Mutating an antibody Fv against PqqD

The target is coenzyme PQQ synthesis protein D (PqqD) from Cecembia lonarensis.

Target sequence: MHKSIQKETMKVKAESVYRVQEERILFTELGDEGVIYDMGKNDYFSLNETYCSIFLKIRKGLGMAGIVQELVEEYAVDQATCEKEVRDVIQELMKRGFIHEVVA

Starting Fv, numbered sequentially along each chain: VH: QVQLVESGGGVAQPGRSLRLSCAASGFVFVFYRMHWVRQAPGKGLEWVAGIKPKGNEKYYTDSVKGRFTISRDNSRSTLYLDINSLRAEDTAVYYCARLYDGDFVSYFDLWGLGTLVTVSS VL: DIQVTQSPSSLSAFVGDRVTITCRASQGIGNYLNWYQQKPGRAPKLLISSAHTRQRGVPSRFTASGSGTHFTLTISSLQPEDFATYYCQQTYNSLVFAFGGGTKVDIK

Predicted starting complex, target first:
């Protein structure tokens, strides 16, 4: 009288959403560019116009899909190329520890 | 297939105007500062002009200020150089160049093959 | 504006020779100097960024040194494929650039 009870494992598909590492870094806008002070490393990094723009979009709550959509609508750029370049920027920001992926 | 392709060069008389174009492909054009660099036959490289990604700021070498206008159309991924009041000393190959600019490092990482402007009477 | 001056303007050397090219800036520019190589009929190629940093795929015989106002590019053992013109470029002003006059290297 032993019943094997399998609990269904609910897999939640992780959406690519990012958050700024607010407790580690300080961000300052300098016109259309920016500077990050990394308090953990006691180090400064510059963000050019593109990195700054994408960083600010992440800070206001856009994920990768939202960022790409805004760029494609505004500039009529090729979506696949835009996805690649936006992903490259996001990966660099994550590699440096300025943002992190949020898994739901 | 990341590339820059210049066009619009040719033979022109002094005092005339000419528009150079640079078609960008394979990358997100609006992400980059873009520049023109010229090279007179048998001479060195001369930086001419640069423009920020949104077109909001433009910079020129002193010898071309007031005659040359750099511009960009981000919806067409195209850079322009309008050359007014052509002079013999403007004879050169004109290169379109993309600036790599990040983490306190700047250099031209992508160049076209150039377009020749010849100014002669 | 920041001027950069190269010397010599040209040189000839045998394969295997050590070659040194000099770039001088009109003011202190820290490490904000690049070196490019240009072969005939081609666009320039970056060799060295930030005064010392060799780019991926650039042979180890290319070395660079200097800071402030005096910079050198050295080819420790000149090879046939090093026949080209070499340019320094200041990047201290990230918006306005200047190239040196170039150094043409001919192989004897």
């Amino acid at each position: 009288m032993h019943k094997s009870i399998q609990k269904e494992t609910m897999k939640v598909k992780a959406e690519s959403v990012y958050r700024v590492q607010e407790e580690r870094i300080l961000f300052t806008e300098l016109g259309d560019e920016g500077v990050i002070y990394d308090m953990g490393k006691n180090d400064y990094f510059s963000l050019n116009e593109t990195y700054c723009s994408i960083f600010l979009k992440i800070r206001k709550g856009l994920g990768m899909a939202g960022i790409v959509q805004e760029l494609v609508e505004e500039y009529a750029v090729d979506q696949a190329t835009c996805e690649k370049e936006v992903r490259d920027v996001i990966q660099e920001l994550m590699k440096r520890g300025f943002i992190h992926e949020v898994v739901a | 297939q990341v590339q820059l392709v210049e066009s619009g060069g040719g033979v022109a008389q002094p005092g005339r105007s000419l528009r150079l174009s640079c078609a960008a492909s394979g990358f997100v054009f609006v992400f980059y500062r873009m520049h023109w660099v010229r090279q007179a036959p048998g001479k060195g490289l001369e930086w001419v002009a640069g423009i920020k990604p949104k077109g909001n700021e433009k910079y020129y070498t002193d010898s071309v200020k007031g005659r040359f206008t750099i511009s960009r159309d981000n919806s067409r991924s195209t850079l322009y150089l309008d050359i007014n009041s052509l002079r013999a000393e403007d004879t050169a190959v004109y290169y379109c160049a993309r600036l790599y600019d990040g983490d306190f490092v700047s250099y031209f990482d992508l160049w076209g093959l150039g377009t020749l402007v010849t100014v002669s009477s | 504006d920041i001027q950069v001056t190269q010397s010599p303007s040209s040189l000839s050397a045998f394969v295997g020779d050590r070659v040194t090219i000099t770039c001088r800036a009109s003011q202190g520019i820290g490490n904000y100097l690049n070196w490019y190589q240009q072969k005939p009929g081609r666009a320039p190629k970056l060799l060295i960024s930030s005064a010392h940093t060799r780019q991926r795929g650039v042979p180890s015989r290319f070395t660079a040194s200097g800071s402030g106002t005096h910079f050198t590019l050295t080819i420790s053992s000149l090879q046939p494929e090093d026949f080209a013109t070499y340019y320094c470029q200041q990047t201290y002003n990230s918006l306005v650039f200047a190239f040196g006059g170039g150094t043409k290297v001919d192989i004897k």

Every structure and change in binding here comes from computation, not experiment.

The first candidate puts methionine in place of heavy Phe31, glutamate in place of heavy Tyr32 and histidine in place of heavy Phe104. Phe31 nestles among target Thr50, Ile54, Leu71, Glu85 and Val86, Tyr32 hydrogen-bonds to target Glu85, and Phe104 rests on target Phe45 and Ser46. Predicted binding is far weaker than for the starting design, which remains the incumbent, the best so far. No reliable pose emerges, but lost aromatic packing and an acid near Glu85 are plausible causes.

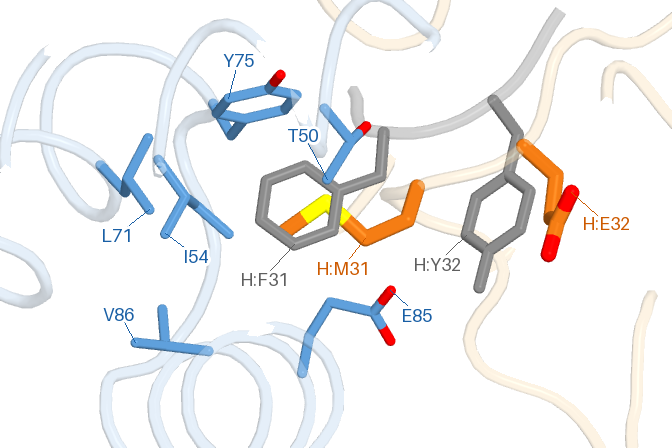
Methionine at heavy 31 and glutamate at heavy 32 near target Thr50, Leu71 and Glu85, with old side chains gray, new ones orange and target residues blue. Throughout, dashed lines are the polar contacts of just the one model drawn; a bond that most other predictions lack is treated as absent in the text.

Next comes tyrosine in place of heavy Asp103, which forms a salt bridge with target Arg96. The predicted effect is strongly negative. The complex cannot be modelled with confidence, though this lone mutation suggests that a small acid suits the site better than a bulky ring.

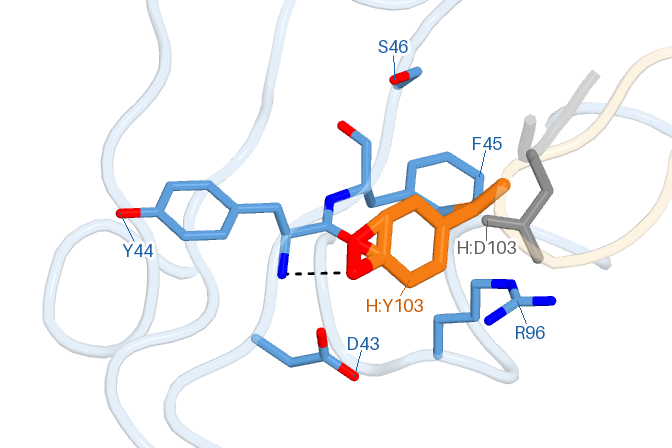
Tyrosine in place of heavy Asp103, with target Phe45, Ser46 and Arg96.

Threonine in place of heavy Val30, which touches target Tyr75, is paired with proline in place of heavy Phe104, the partner of target Phe45 and Ser46. Predicted binding is much weaker, and the pose is uncertain. Proline removes a ring and constrains the backbone, while threonine makes a nonpolar contact more polar; either could be responsible.

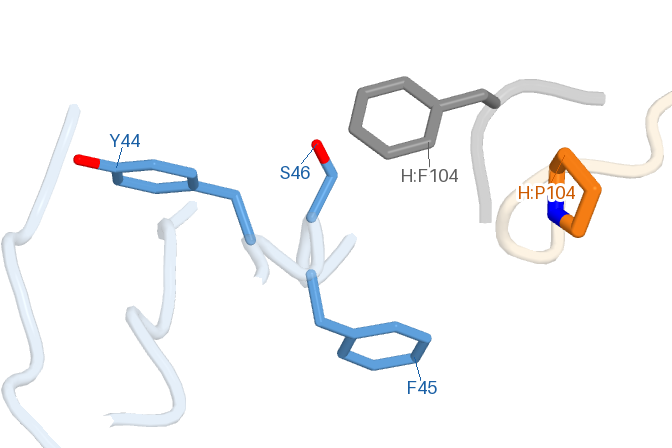
Proline in place of heavy Phe104, with target Tyr44, Phe45 and Ser46.

The fourth candidate has methionine in place of heavy Asp101 and lysine in place of heavy Gly102. The aspartate makes a backbone hydrogen bond to target Asn48 and lies near target Glu49; the glycine has no lasting contact. Predicted binding is stronger, and this becomes the incumbent. Met101 keeps the bond and packs against Asn48, while Lys102 lies against target Tyr51 and forms a salt bridge with target Glu92. Removing a repulsion and adding a positive charge probably both suit this acidic surface.

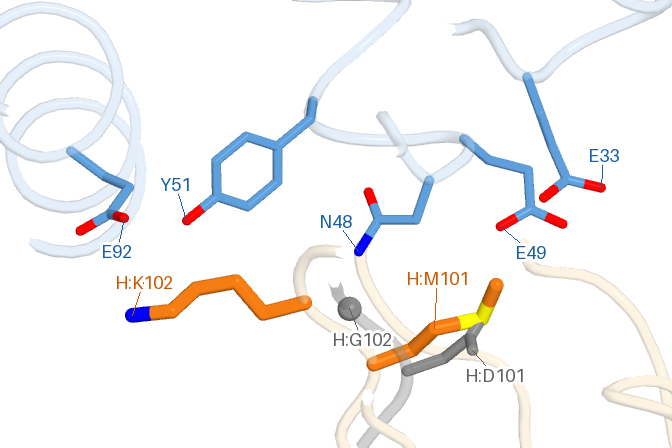
Methionine at heavy 101 and lysine at heavy 102, with target Asn48, Glu49, Tyr51 and Glu92.

Now leucine goes in place of heavy Phe31, methionine in place of heavy Tyr32 and glutamate in place of heavy Asp103. The two rings meet the patch around target Glu85, while the aspartate engages target Phe45, Ser46 and Arg96. The result is a large negative predicted effect. With no trustworthy pose, one can only infer that preserving hydrophobicity or charge is insufficient when shape changes.

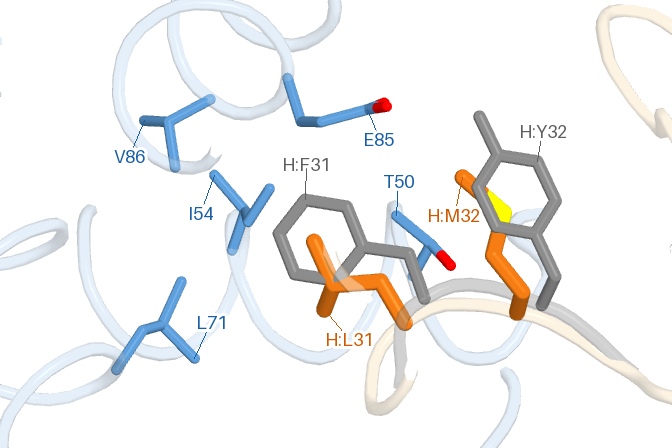
Leucine at heavy 31 and methionine at heavy 32, with target Thr50, Leu71 and Glu85.

The sixth candidate carries threonine in place of heavy Asn56, which hydrogen-bonds to target Asp32, and proline in place of heavy Lys102, which contacts target Tyr51 and Glu92. Binding is predicted to be far weaker. Thr56 holds no steady contact, Pro102 only grazes Tyr51, and heavy Asp103 now sits near Glu92. Trading polar partnerships for a repulsion is a likely cause.

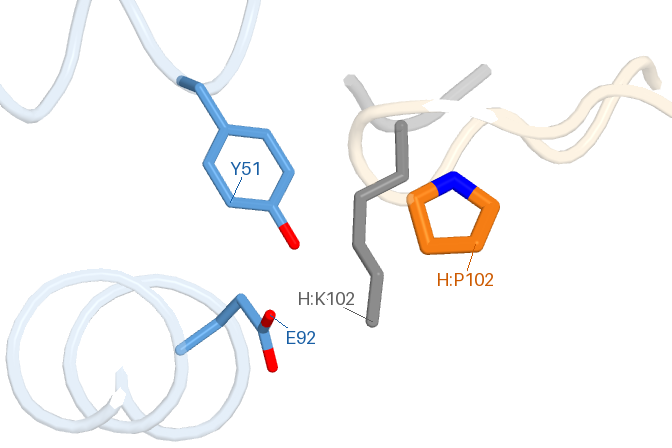
Proline in place of heavy Lys102, with target Tyr51 and Glu92.

Leucine is then tried in place of heavy Arg33, which forms salt bridges with target Glu33 and Glu49. Predicted binding becomes much weaker. No dependable pose is available, but leucine cannot pair with either acid, so the arginine's charge probably matters.

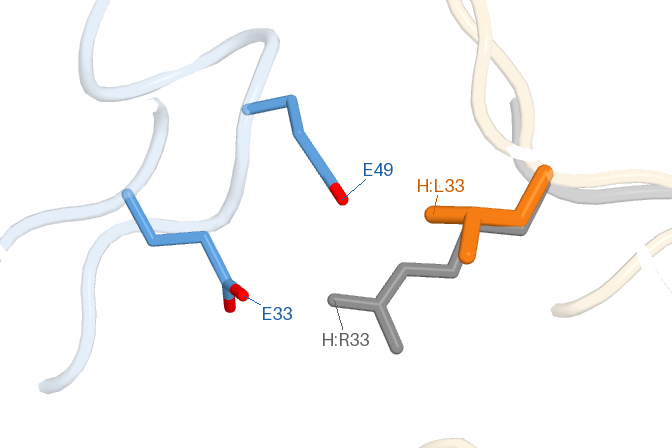
Leucine in place of heavy Arg33, overlaid on the earlier pose, with target Glu33 and Glu49.

The eighth candidate puts lysine in place of heavy Val28 and tyrosine in place of heavy Phe104. The valine sits against target Thr81, Cys82 and Glu85, the phenylalanine against target Tyr44, Phe45 and Ser46. The predicted effect is sharply negative, and the pose is unresolved. Either the long lysine or the added hydroxyl may be hard to accommodate.

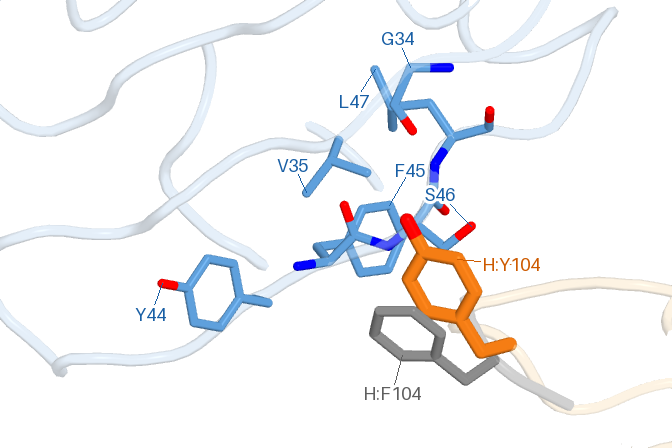
Tyrosine in place of heavy Phe104, overlaid on the earlier pose, with target Tyr44, Phe45 and Ser46.

Another candidate combines glutamate in place of heavy Phe31, arginine in place of heavy Pro53 and histidine in place of heavy Phe104. The old residues touch the target's Leu71 and Val86 patch, Glu49, and Phe45 strand, respectively. Far weaker binding is predicted. The new contacts are unknown, although an acid among nonpolar residues and beside target Glu85 would probably be costly.

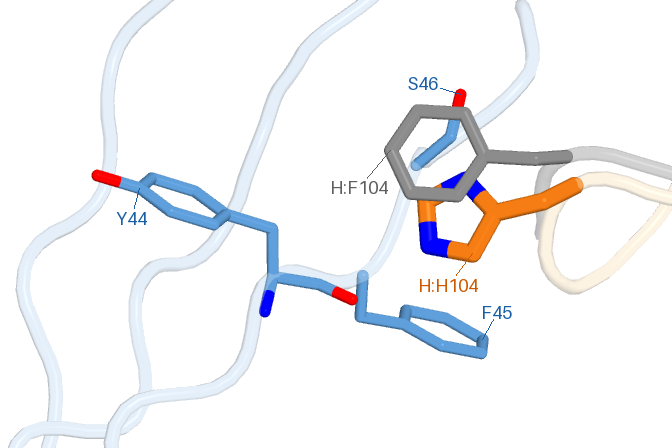
Histidine in place of heavy Phe104, overlaid on the earlier pose, with target Tyr44, Phe45 and Ser46.

The tenth candidate has asparagine in place of heavy Lys52, tyrosine in place of heavy Met101 and glutamate in place of heavy Asp103. Lys52 pairs with target Asp32, Glu33 and Glu49, Met101 contacts target Asn48, and Asp103 engages target Phe45, Ser46 and Arg96. Predicted binding is weaker. Asn52 hydrogen-bonds to Asp32 and Tyr101 to Glu33, while Glu103 keeps the Arg96 bridge but leaves Ser46 and nears target Glu92. The new bonds apparently fail to repay what is lost.

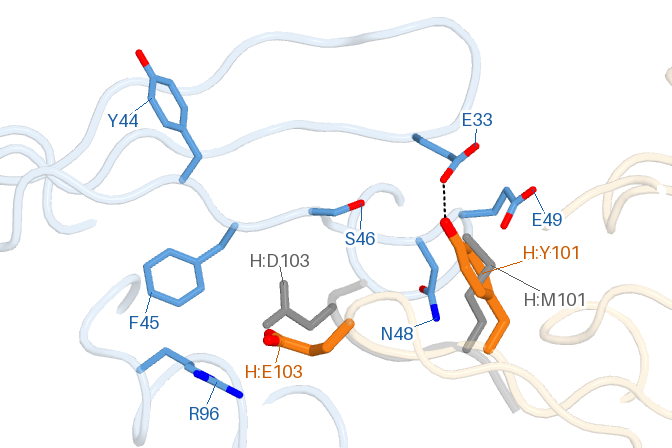
Glutamate at heavy 103 and tyrosine at heavy 101, with target Glu33, Ser46, Asn48 and Arg96.

Next are isoleucine in place of heavy Val30, alanine in place of heavy Pro53 and glutamate in place of heavy Asp103. Their target partners include Tyr75, Glu49 and Arg96, respectively. The predicted effect is heavily negative. Ile30 and Ala53 keep their partners, but Glu103 merely brushes target Ser46, and heavy Lys52 loses its bridge to Glu49. The longer acid may fit poorly, though it is never tested alone.

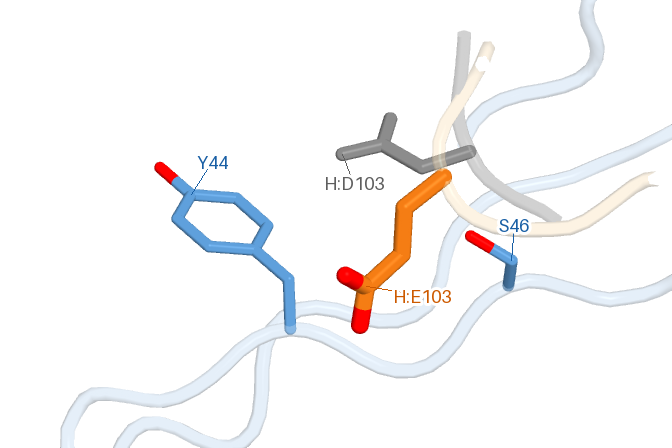
Glutamate in place of heavy Asp103 near target Tyr44 and Ser46, with the old binder overlaid on the new pose.

The twelfth candidate puts arginine in place of light Ser94, which has no steady target contact. Predicted binding is stronger, so the mutation joins the incumbent. Arg94 forms a salt bridge with target Glu33, presumably because its long, positive side chain reaches an acid that serine cannot.

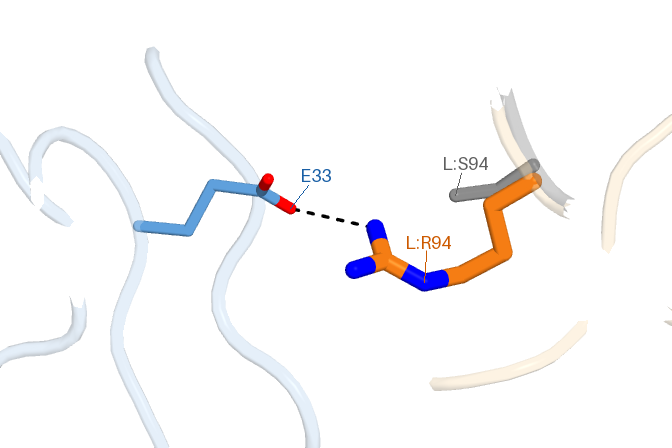
Arginine in place of light Ser94, with target Glu33.

Serine in place of heavy Val28 comes with methionine in place of both heavy Lys54 and heavy Lys102. Val28 contacts target Val77, Thr81, Cys82 and Glu85, Lys54 skims target Tyr75, and Lys102 meets target Tyr51 and Glu92. Predicted binding turns much weaker. Both methionines pack against the target, but Ser28 retains only Glu85. The valine's lost packing, the two lost positive charges, or both may explain it.

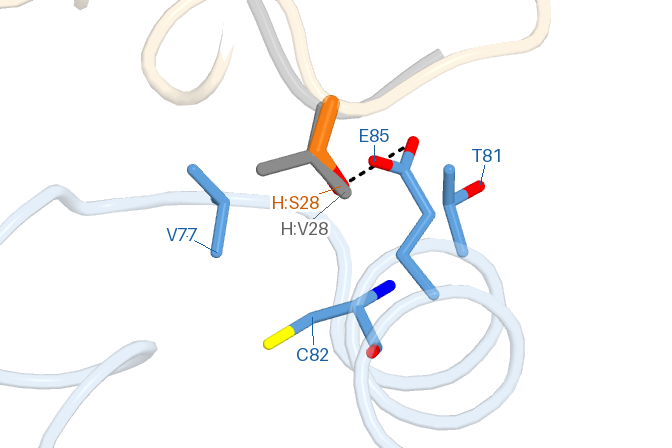
Serine in place of heavy Val28, with target Val77, Thr81, Cys82 and Glu85.

The fourteenth candidate has asparagine in place of heavy Pro53, aspartate in place of heavy Leu99 and glutamate in place of light Leu95. The proline touches target Glu49; neither leucine has a steady contact. The predicted effect is positive, and all three enter the incumbent. Asn53 adds a backbone hydrogen bond to Glu49, and heavy Lys54 gains a salt bridge with target Glu74. However, Asp99 has no steady partner, Glu95 lies near the like-charged target Glu33, and heavy Lys52 loses its Glu49 bridge. These mixed contacts do not clearly explain the gain.

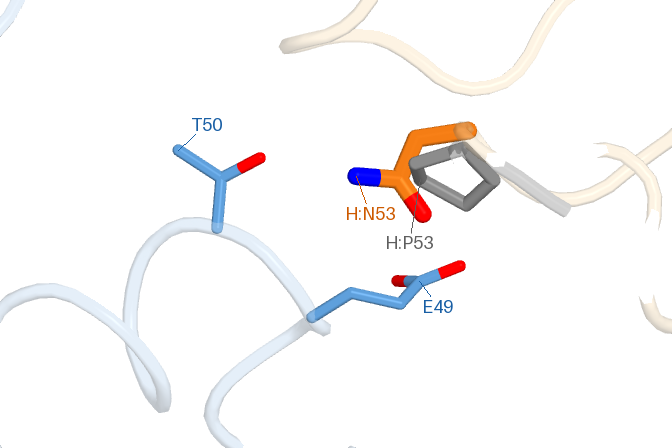
Asparagine in place of heavy Pro53, with target Glu49 and Thr50.

Then come alanine in place of heavy Asn53, lysine in place of heavy Asn56 and asparagine in place of heavy Asp103. In the incumbent, these hydrogen-bond to target Glu49, Asp32 and Glu92, respectively, the first and last through the backbone. A strongly negative effect is predicted. Ala53 keeps its contacts, but Lys56 finds no stable partner, Asn103 scarcely reaches target Tyr51, and heavy Lys54 loses its bonds to target Glu74 and Tyr75. The thinner polar network is probably responsible.

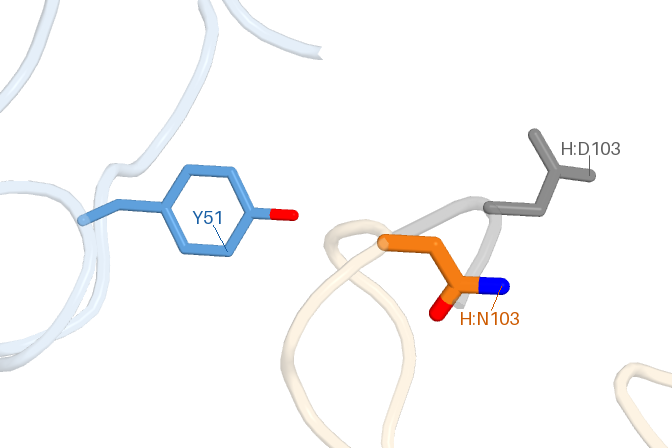
Asparagine in place of heavy Asp103 near target Tyr51, with the old binder overlaid on the new pose.

The sixteenth candidate puts tryptophan in place of heavy Phe27, which lightly touches target Thr81 and Glu85, and serine in place of light Tyr32, which has no steady contact. Binding is predicted to be weaker. The contacts are essentially unchanged and offer no explanation.

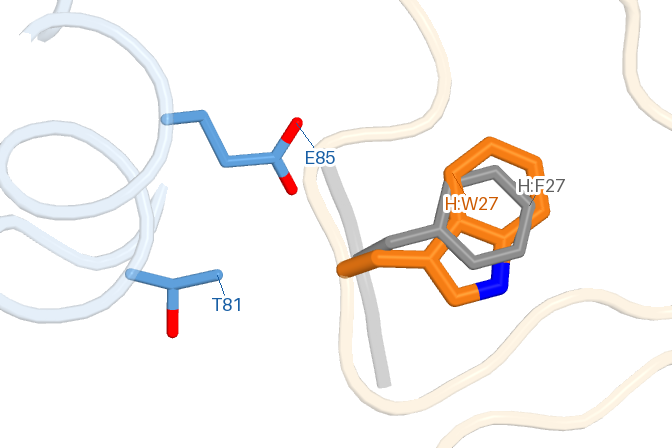
Tryptophan in place of heavy Phe27, with target Thr81 and Glu85.

Arginine then goes in place of both heavy Asn53, which bonds to target Glu49, and heavy Lys102, now only in glancing contact with target Tyr51 and Glu92. Predicted binding is far weaker. Arg102 gains a salt bridge with target Asp88, but Arg53 lacks the backbone bond, and heavy Phe31, Lys52 and Lys54 each lose a contact. The extra bulk may unsettle the loops despite its complementary charge.

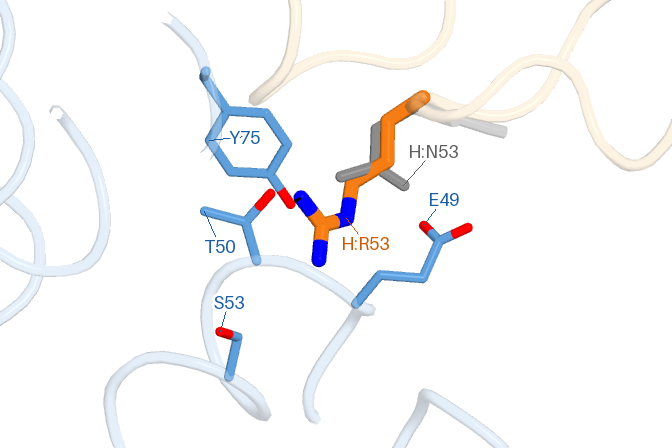
Arginine in place of heavy Asn53, with target Glu49, Thr50 and Tyr75.

The best design overall is the fourteenth candidate, with far stronger predicted binding than the start and a confidently modelled interface. It carries heavy Asn53, Asp99, Met101 and Lys102, and light Arg94 and Glu95.

Final sequence: VH: QVQLVESGGGVAQPGRSLRLSCAASGFVFVFYRMHWVRQAPGKGLEWVAGIKNKGNEKYYTDSVKGRFTISRDNSRSTLYLDINSLRAEDTAVYYCARDYMKDFVSYFDLWGLGTLVTVSS VL: DIQVTQSPSSLSAFVGDRVTITCRASQGIGNYLNWYQQKPGRAPKLLISSAHTRQRGVPSRFTASGSGTHFTLTISSLQPEDFATYYCQQTYNREVFAFGGGTKVDIK

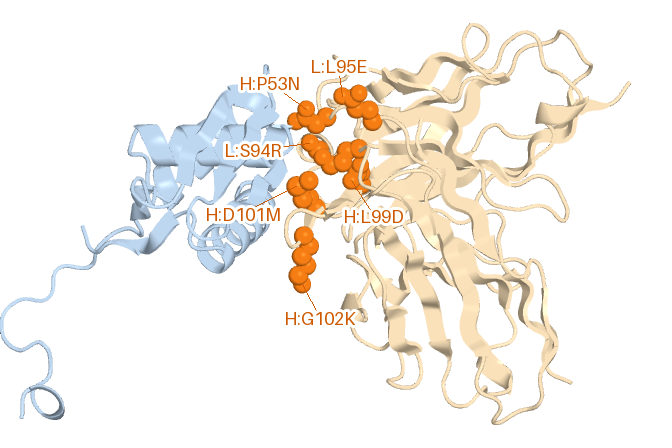
The final complex, with the target pale blue, the binder pale orange and side chains that differ from the start as orange spheres.

The predictions favor positive side chains facing the target's acidic cluster of Asp32, Glu33 and Glu49. Heavy Arg33 and light Arg94 have the clearest support, from single mutations, and heavy Lys52 serves the same cluster. Nearby, they favor compact hydrogen-bonding residues at heavy 53 and 56, lysine at heavy 54 toward target Glu74, and an uncharged packing residue at heavy 101 alongside lysine at heavy 102.

They also favor nonpolar anchors: heavy Val28 near target Val77 and Cys82, heavy Val30 on target Tyr75, heavy Phe31 against target Leu71 and Val86, and heavy Phe104, which ends among target Phe45, Leu47, Tyr51, Leu93 and Phe98. Heavy Tyr32 adds a hydrogen bond to target Glu85. These positions change only in combinations, so their individual importance is inferred.

Finally, the predictions favor keeping aspartate at heavy 103, since every candidate replacing it fares worse, even as its modelled partners shift. They argue against polar replacements for the anchors, proline at heavy 102 or 104, and adding positive charge without regard to fit.